Substitutions in a minibinder against AF_1993

The target was the uncharacterized protein AF_1993 from Archaeoglobus fulgidus.

Target sequence: NYYYEANYDKELVAYDEGVFNDRVHFTSELLGPGTYRIIAGGTGIVEDIEIIDRSGNVVAKHEDTTNLLYGSSNSFVVRVNYAPPNPGEEYEATIEIYRYVEK

Starting binder sequence: SKVRITIKIEGDSPEELKKLLEEILKFALELARKLGITVRYRIKIEDGTIEIEIFVEAEDPEVAREFAKKIEQLAREIADQMGVKVEITIEVE

Here is the predicted structure of the unmutated complex.
Amino acid sequence: NYYYEANYDKELVAYDEGVFNDRVHFTSELLGPGTYRIIAGGTGIVEDIEIIDRSGNVVAKHEDTTNLLYGSSNSFVVRVNYAPPNPGEEYEATIEIYRYVEK
Amino acid sequence: SKVRITIKIEGDSPEELKKLLEEILKFALELARKLGITVRYRIKIEDGTIEIEIFVEAEDPEVAREFAKKIEQLAREIADQMGVKVEITIEVE
Repeated sequence: NYYYEANYDKELVAYDEGVFNDRVHFTSELLGPGTYRIIAGGTGIVEDIEIIDRSGNVVAKHEDTTNLLYGSSNSFVVRVNYAPPNPGEEYEATIEIYRYVEK
Repeated sequence: SKVRITIKIEGDSPEELKKLLEEILKFALELARKLGITVRYRIKIEDGTIEIEIFVEAEDPEVAREFAKKIEQLAREIADQMGVKVEITIEVE
């Protein structure tokens, strides 16, 4: 985590937040090649972070983290799926996506 | 053809771990560009450990296997030179 941030600058490329009571998702714009930090948060459940290729295919699904350090030699889209902690319960959802660039 | 290369690196020096990570990624990206294939990667950073998962998708399974073999050889060579421990797993899907 901090090894990477000590040696690279971060550029915020996506940010969103909201309050919901049902399942929702965030879908990014098409992101170019590079290394990214994807941080999903809030008071709800982050079910997964999906990586979608240019053709619309889900090529990766990450269910084990809400702070993903990921990259690609090609363009891709990030989709994050959220759920209420209990059925119908109001919750906050947040998403931050940074791109790492050389200092 | 799909290949996953998992490289787990252990060491006490953040500078050495970062250097190894950067060298592996730079080599992998350059090789992928030369071979015309797409690579994706996930990086996990913990105290004293870096894990890199490299995902390769190529039409020719020989290309994917050769890519994985070259990445493994490079990672082991650099780890030996730096005196850090490395574990490498290659999975063909």

All structures and binding outcomes described here were predicted by computation, and none was measured.

As a result of G11A+L17A+T38R, predicted affinity fell below that of the starting design. On the binder's second strand, Thr38 had only grazed target Ser72, Ser73 and Asn74, whereas arginine rested against Asn74. Binder loop position 11 made no steady contact either way, and alanine at position 17, in the first helix, gave up a faint touch on target Tyr3. The loss could not be assigned to any one substitution.

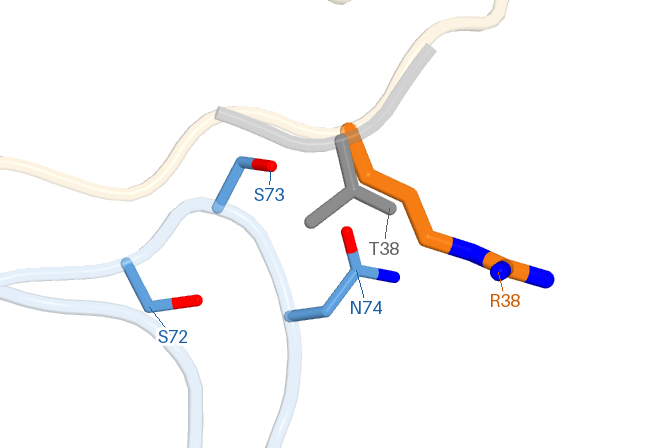
T38R beside target Ser72, Ser73 and Asn74, with the old side chain in gray, the new one in orange and target residues in blue. Each close-up shows one of several predicted models, with close polar atoms joined by dashes; the text goes by what most predictions agree on, which may be fewer bonds.

The next variant was G11A+L17A+L21F: predicted binding deteriorated slightly versus the running best, still the starting design. In the binder's first helix, Phe21 lay against target Tyr4 just as leucine had, so the larger ring found no new partner. Binder Thr38 gained a hydrogen bond to target Asn74, but the variant was set aside.

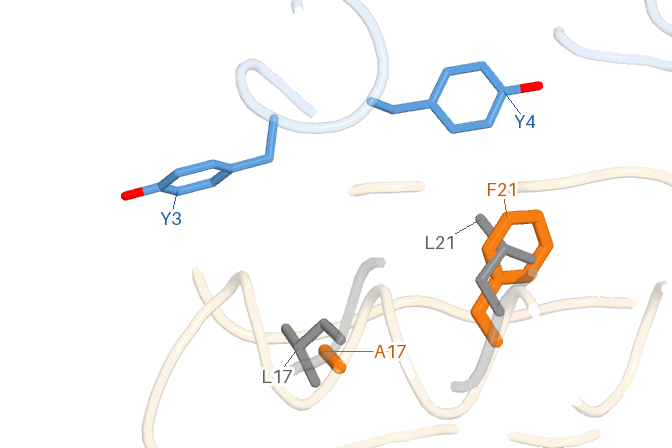
L21F and L17A with target Tyr3 and Tyr4.

With R40Q+I45Q engineered into its second strand, the binder was expected to be a far looser partner. Binder Gln40 hydrogen-bonded to target Tyr70 but lacked arginine's contact with Val59. Binder Ile45 had nestled among target Asn1, Tyr3 and Tyr4, and Gln45 formed hydrogen bonds with their backbone. The new polar bonds may have been poor compensation for lost nonpolar contact, although the two positions' shares were not separated.

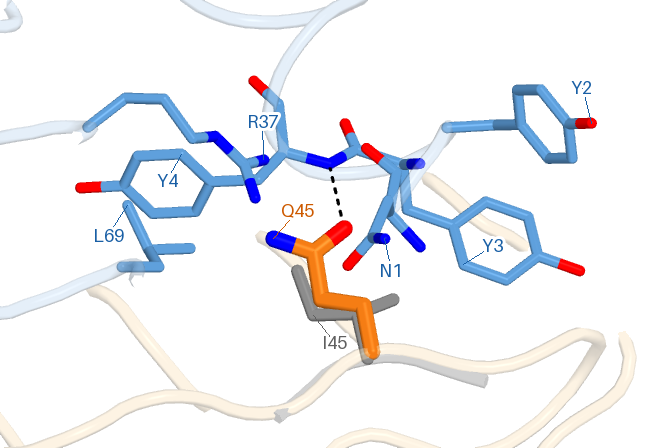
I45Q among target residues including Asn1, Tyr3, Tyr4 and Leu69.

With G11A+L17A+L29M, predicted affinity increased slightly, and this variant became the running best. In the binder's first helix, Leu29 had touched target Ser73, and the longer, flexible methionine reached Ser72 as well. Binder Thr38 gained a hydrogen bond to target Asn74, while binder Ile45 lost contact with target Tyr3. Neither alanine made a steady contact, but that did not establish methionine as the cause.

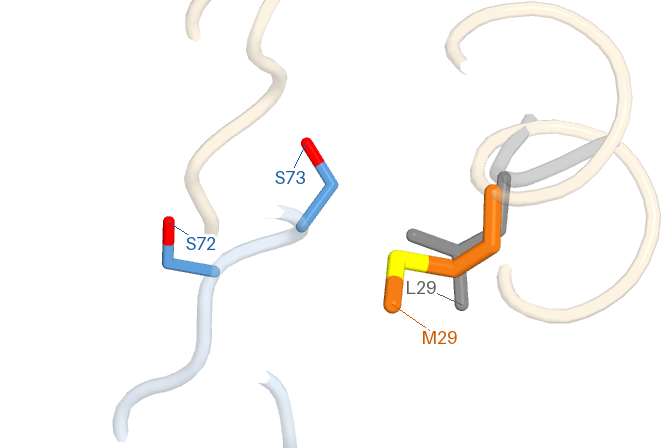
L29M next to target Ser72 and Ser73.

Then came M29L+T38Y: modelled binding deteriorated versus the new running best. Binder Leu29 only brushed target Ser73, and binder Tyr38 leaned on target Asn74 without threonine's hydrogen bond. Threonine is compact and favors strands, so replacing it may have been costly, though the change at position 29 could also have contributed.

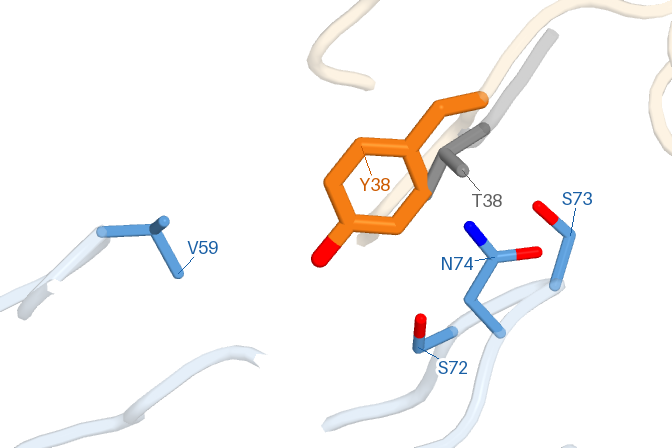
T38Y with target Val59, Ser72, Ser73 and Asn74.

Carrying K18A+R42L, the binder was predicted to be an essentially unchanged partner, and the running best stood. In the first helix, Lys18 had touched target Tyr3, Asn7 and Tyr8, of which alanine kept only Tyr3. On the second strand, Leu42 gave up arginine's salt bridge to target Asp64, kept His62 and Leu68, and added Tyr70. That nonpolar contact, and new contacts from binder Lys19 and Glu22 to target Tyr3, may have offset the losses.

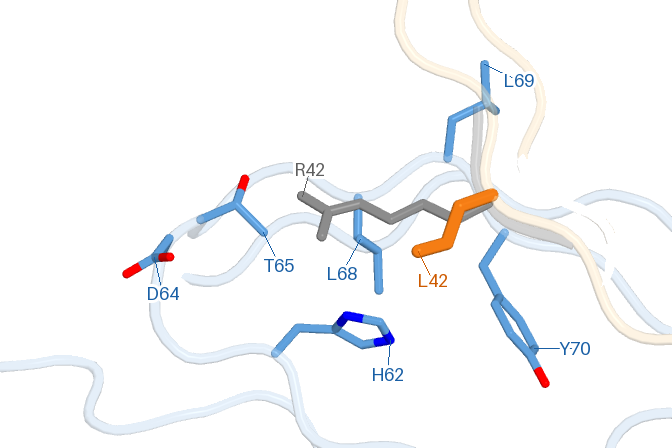
R42L near target residues including His62, Asp64, Leu68 and Tyr70.

As a result of R4E+M29L, computed affinity increased slightly, and both substitutions were carried forward. Position 4, on the binder's first strand, had no steady target contact before or after. Binder Leu29 kept target Ser73 but not Ser72, and binder Ile43 picked up target Tyr4. Methionine was evidently dispensable here. The charge reversal might have acted through the binder's own fold or through longer-range electrostatics, but the contacts did not settle this.

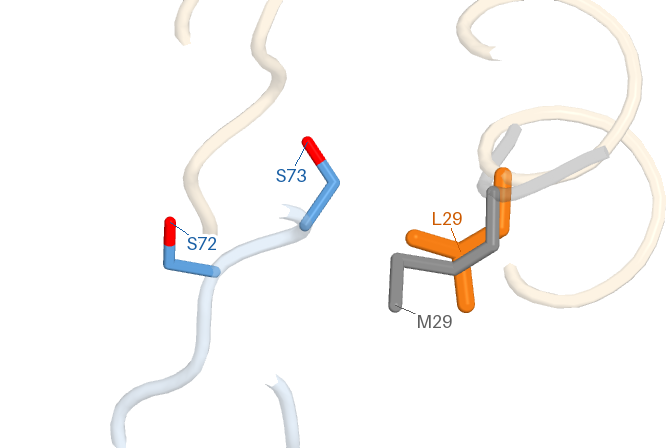
M29L beside target Ser72 and Ser73.

T38F was tried alone: predicted binding deteriorated versus the running best. Binder Thr38 had only skimmed target Ser72, Ser73 and Asn74 in this model, and phenylalanine made fuller contact with Asn74. Elsewhere, binder Pro14, Leu21 and Tyr41 lost their respective contacts with target Tyr3, Tyr4 and Ser72. A bulky hydrophobic ring seemed ill suited to this patch of small polar residues, even though it touched more.

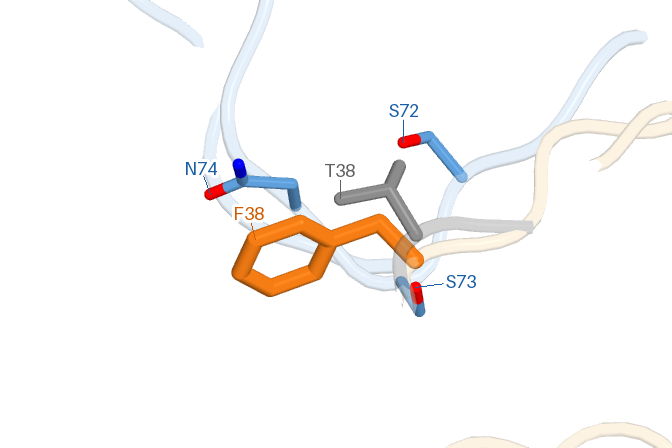
T38F with target Ser72, Ser73 and Asn74.

With E4R+F55Y built in, the binder was expected to hold the target about as tightly as before, and the variant was not kept. Neither position 4 nor position 55, on the binder's third strand, steadily touched the target in either form. Contacts shifted elsewhere, with binder Pro14 moving from target Tyr3 to Tyr4, but to no clear net effect.

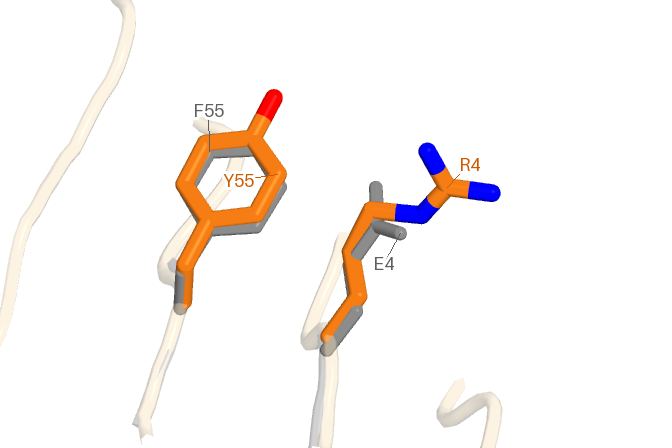
E4R and F55Y, with no target residue close enough to be drawn.

Following E4R+E53R, predicted affinity decreased. Both binder positions, on the first and third strands, lacked steady target contacts, and nothing changed elsewhere at the interface to explain the result. Replacing two glutamates with arginines made the binder considerably more positive, which was one possible cause.

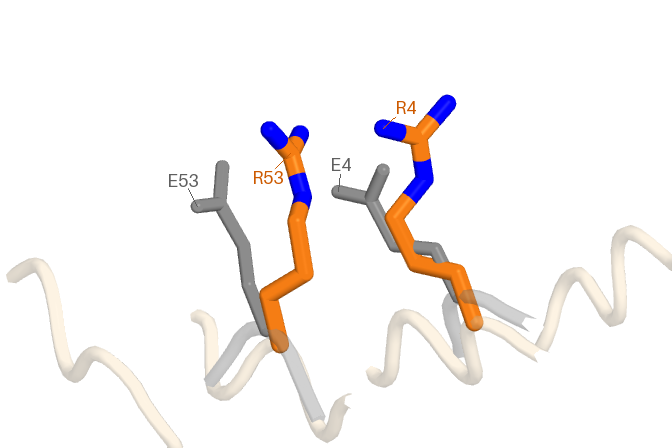
E4R and E53R, with no target residue near enough to show.

Next was E4R+D47N+T49K: computed binding weakened relative to the running best. None of these binder residues, including position 47 in a loop and 49 on the third strand, engaged the target before or after. Binder Pro14 and Leu21 lost their contacts with target Tyr3 and Tyr4, respectively. Each substitution again moved the charge in the positive direction, suggesting an indirect effect.

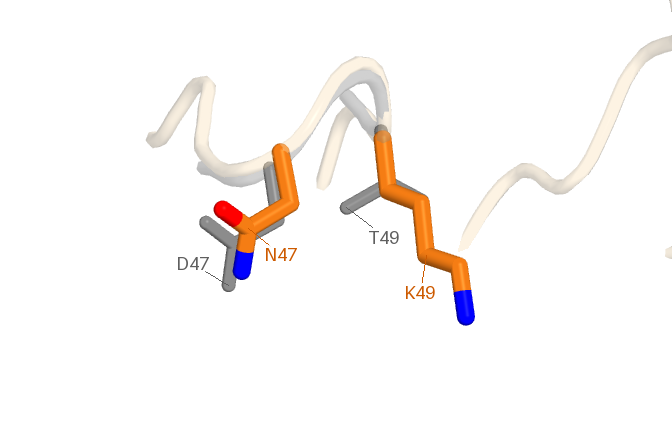
D47N and T49K, with no target residue within drawing distance.

Once E4R+F55W was introduced, the binder was predicted to be a slightly looser partner. The large ring of binder Trp55 reached toward target His62 and Tyr70 but made only glancing contact, while binder Ile43 lost target Tyr4. So marginal a touch probably offered little, and its effect could not be separated from that of restoring binder Arg4.

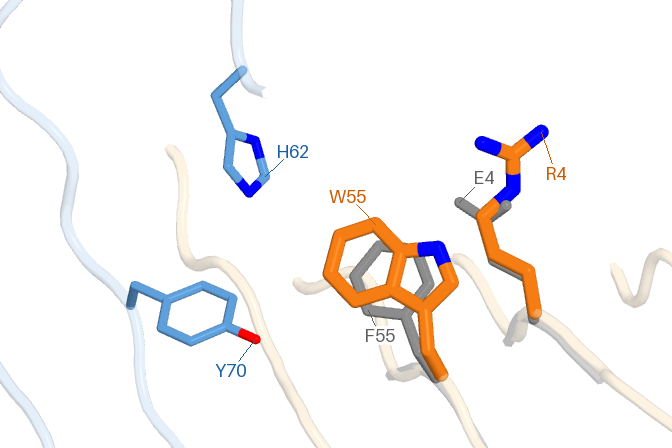
F55W and E4R, shown with target His62 and Tyr70.

As a result of K18F+R65E, predicted affinity increased, giving a new running best. In the preceding best model, binder Lys18 had contacted only target Asn7, whereas phenylalanine lay against Tyr3, Tyr4, Asn7 and Tyr8. Binder Glu15 also gained contact with target Tyr3. An aromatic ring plausibly suited this tyrosine-rich surface by offering it a broad nonpolar face. Glu65, in the binder's second helix, made no steady contact, but its negative charge may have shared in the gain.

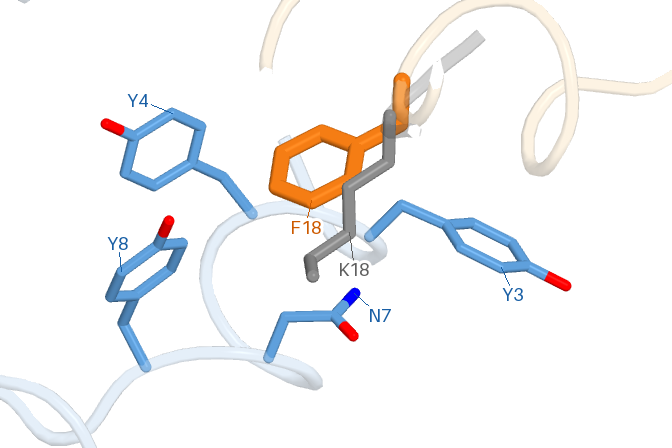
K18F with target Tyr3, Tyr4, Asn7 and Tyr8.

T38F was then tried on this background: modelled binding deteriorated versus the running best. Here binder Thr38 had hydrogen-bonded to target Asn74, which the phenyl ring could only rest against, and binder Leu29 lost target Ser73. Because phenylalanine had also hurt when that bond was absent from the model, side-chain size and shape probably mattered as well as the hydroxyl.

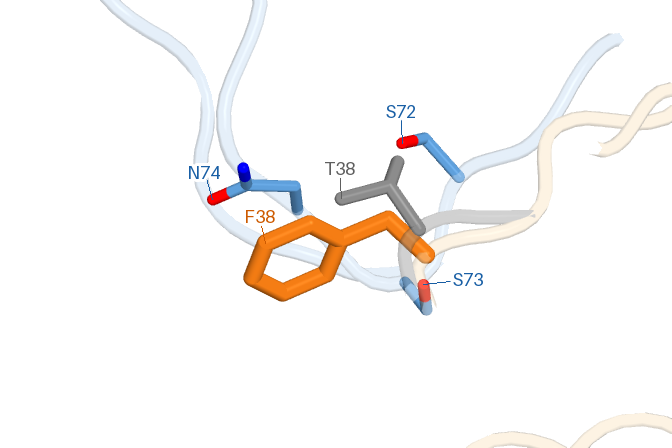
T38F alongside target Ser72, Ser73 and Asn74.

With R40V alone, the binder was expected to be a looser partner. Binder Arg40 had stretched across target Val59 and Tyr70, whereas valine touched Tyr70 and Ser72. Binder Phe18, Tyr41 and Ile45 also shed contacts. Like glutamine earlier, valine missed target Val59, which suggested that the reach of arginine's long side chain was useful here.

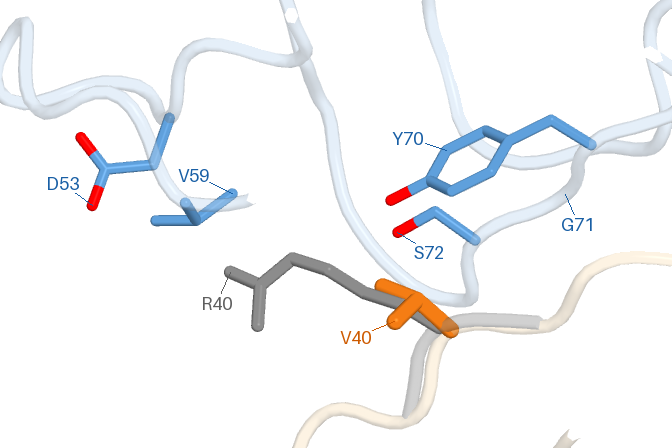
R40V with target Asp53, Val59, Tyr70, Gly71 and Ser72.

Through V39I+I50F, predicted affinity increased slightly, and the pair was kept. On the binder's second strand, Ile39 preserved the backbone hydrogen bonding to target Ser73 and extended it to Ser72. On the third strand, Phe50 reached target Tyr3, whereas Ile50 had made no steady contact in the running best. Binder Ile45 regained target Tyr3, and binder Tyr41 bonded to the backbone of target Gly34. Fuller coverage of Tyr3 may have helped, but neither substitution was tested alone.

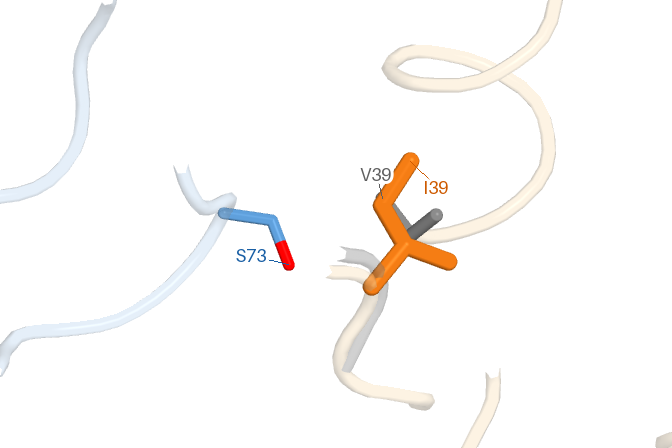
V39I beside target Ser73.

This last variant was the best overall, with predicted binding far better than that of the starting design. It carried R4E+G11A+L17A+K18F+V39I+I50F+R65E.

Final binder sequence: SKVEITIKIEADSPEEAFKLLEEILKFALELARKLGITIRYRIKIEDGTFEIEIFVEAEDPEVAEEFAKKIEQLAREIADQMGVKVEITIEVE

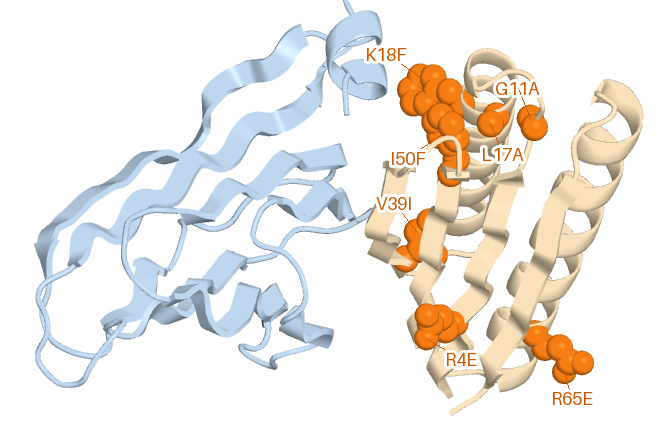
The whole final complex, with the target in pale blue, the binder in pale orange and side chains that differ from the start as orange spheres.

Taken together, the predictions favored a binder whose second strand paired with the target, through backbone hydrogen bonds from positions 39, 41 and 43 to target Ser73, Gly71 and Leu69. Along that strand they favored a small, polar Thr38 beside target Asn74 and a long Arg40 across target Val59 and Tyr70. Binder Tyr41 and Ile43 were central but never varied. Binder Arg42 formed a salt bridge with target Asp64, although leucine was tolerated there alongside K18A.

Around target Tyr3 and Tyr4, the predictions favored aromatic and other nonpolar side chains, supplied by binder Phe18, Ile45 and Phe50, with the caveat that each was tested only in combination. Binder Pro14, Glu22 and Leu29 completed the interface at target Tyr3, Tyr8 and Ser73, respectively. The predictions argued against bulky residues at binder position 38 and shorter ones at 40 and, less certainly, against a polar residue at 45 or extra positive charge away from the interface.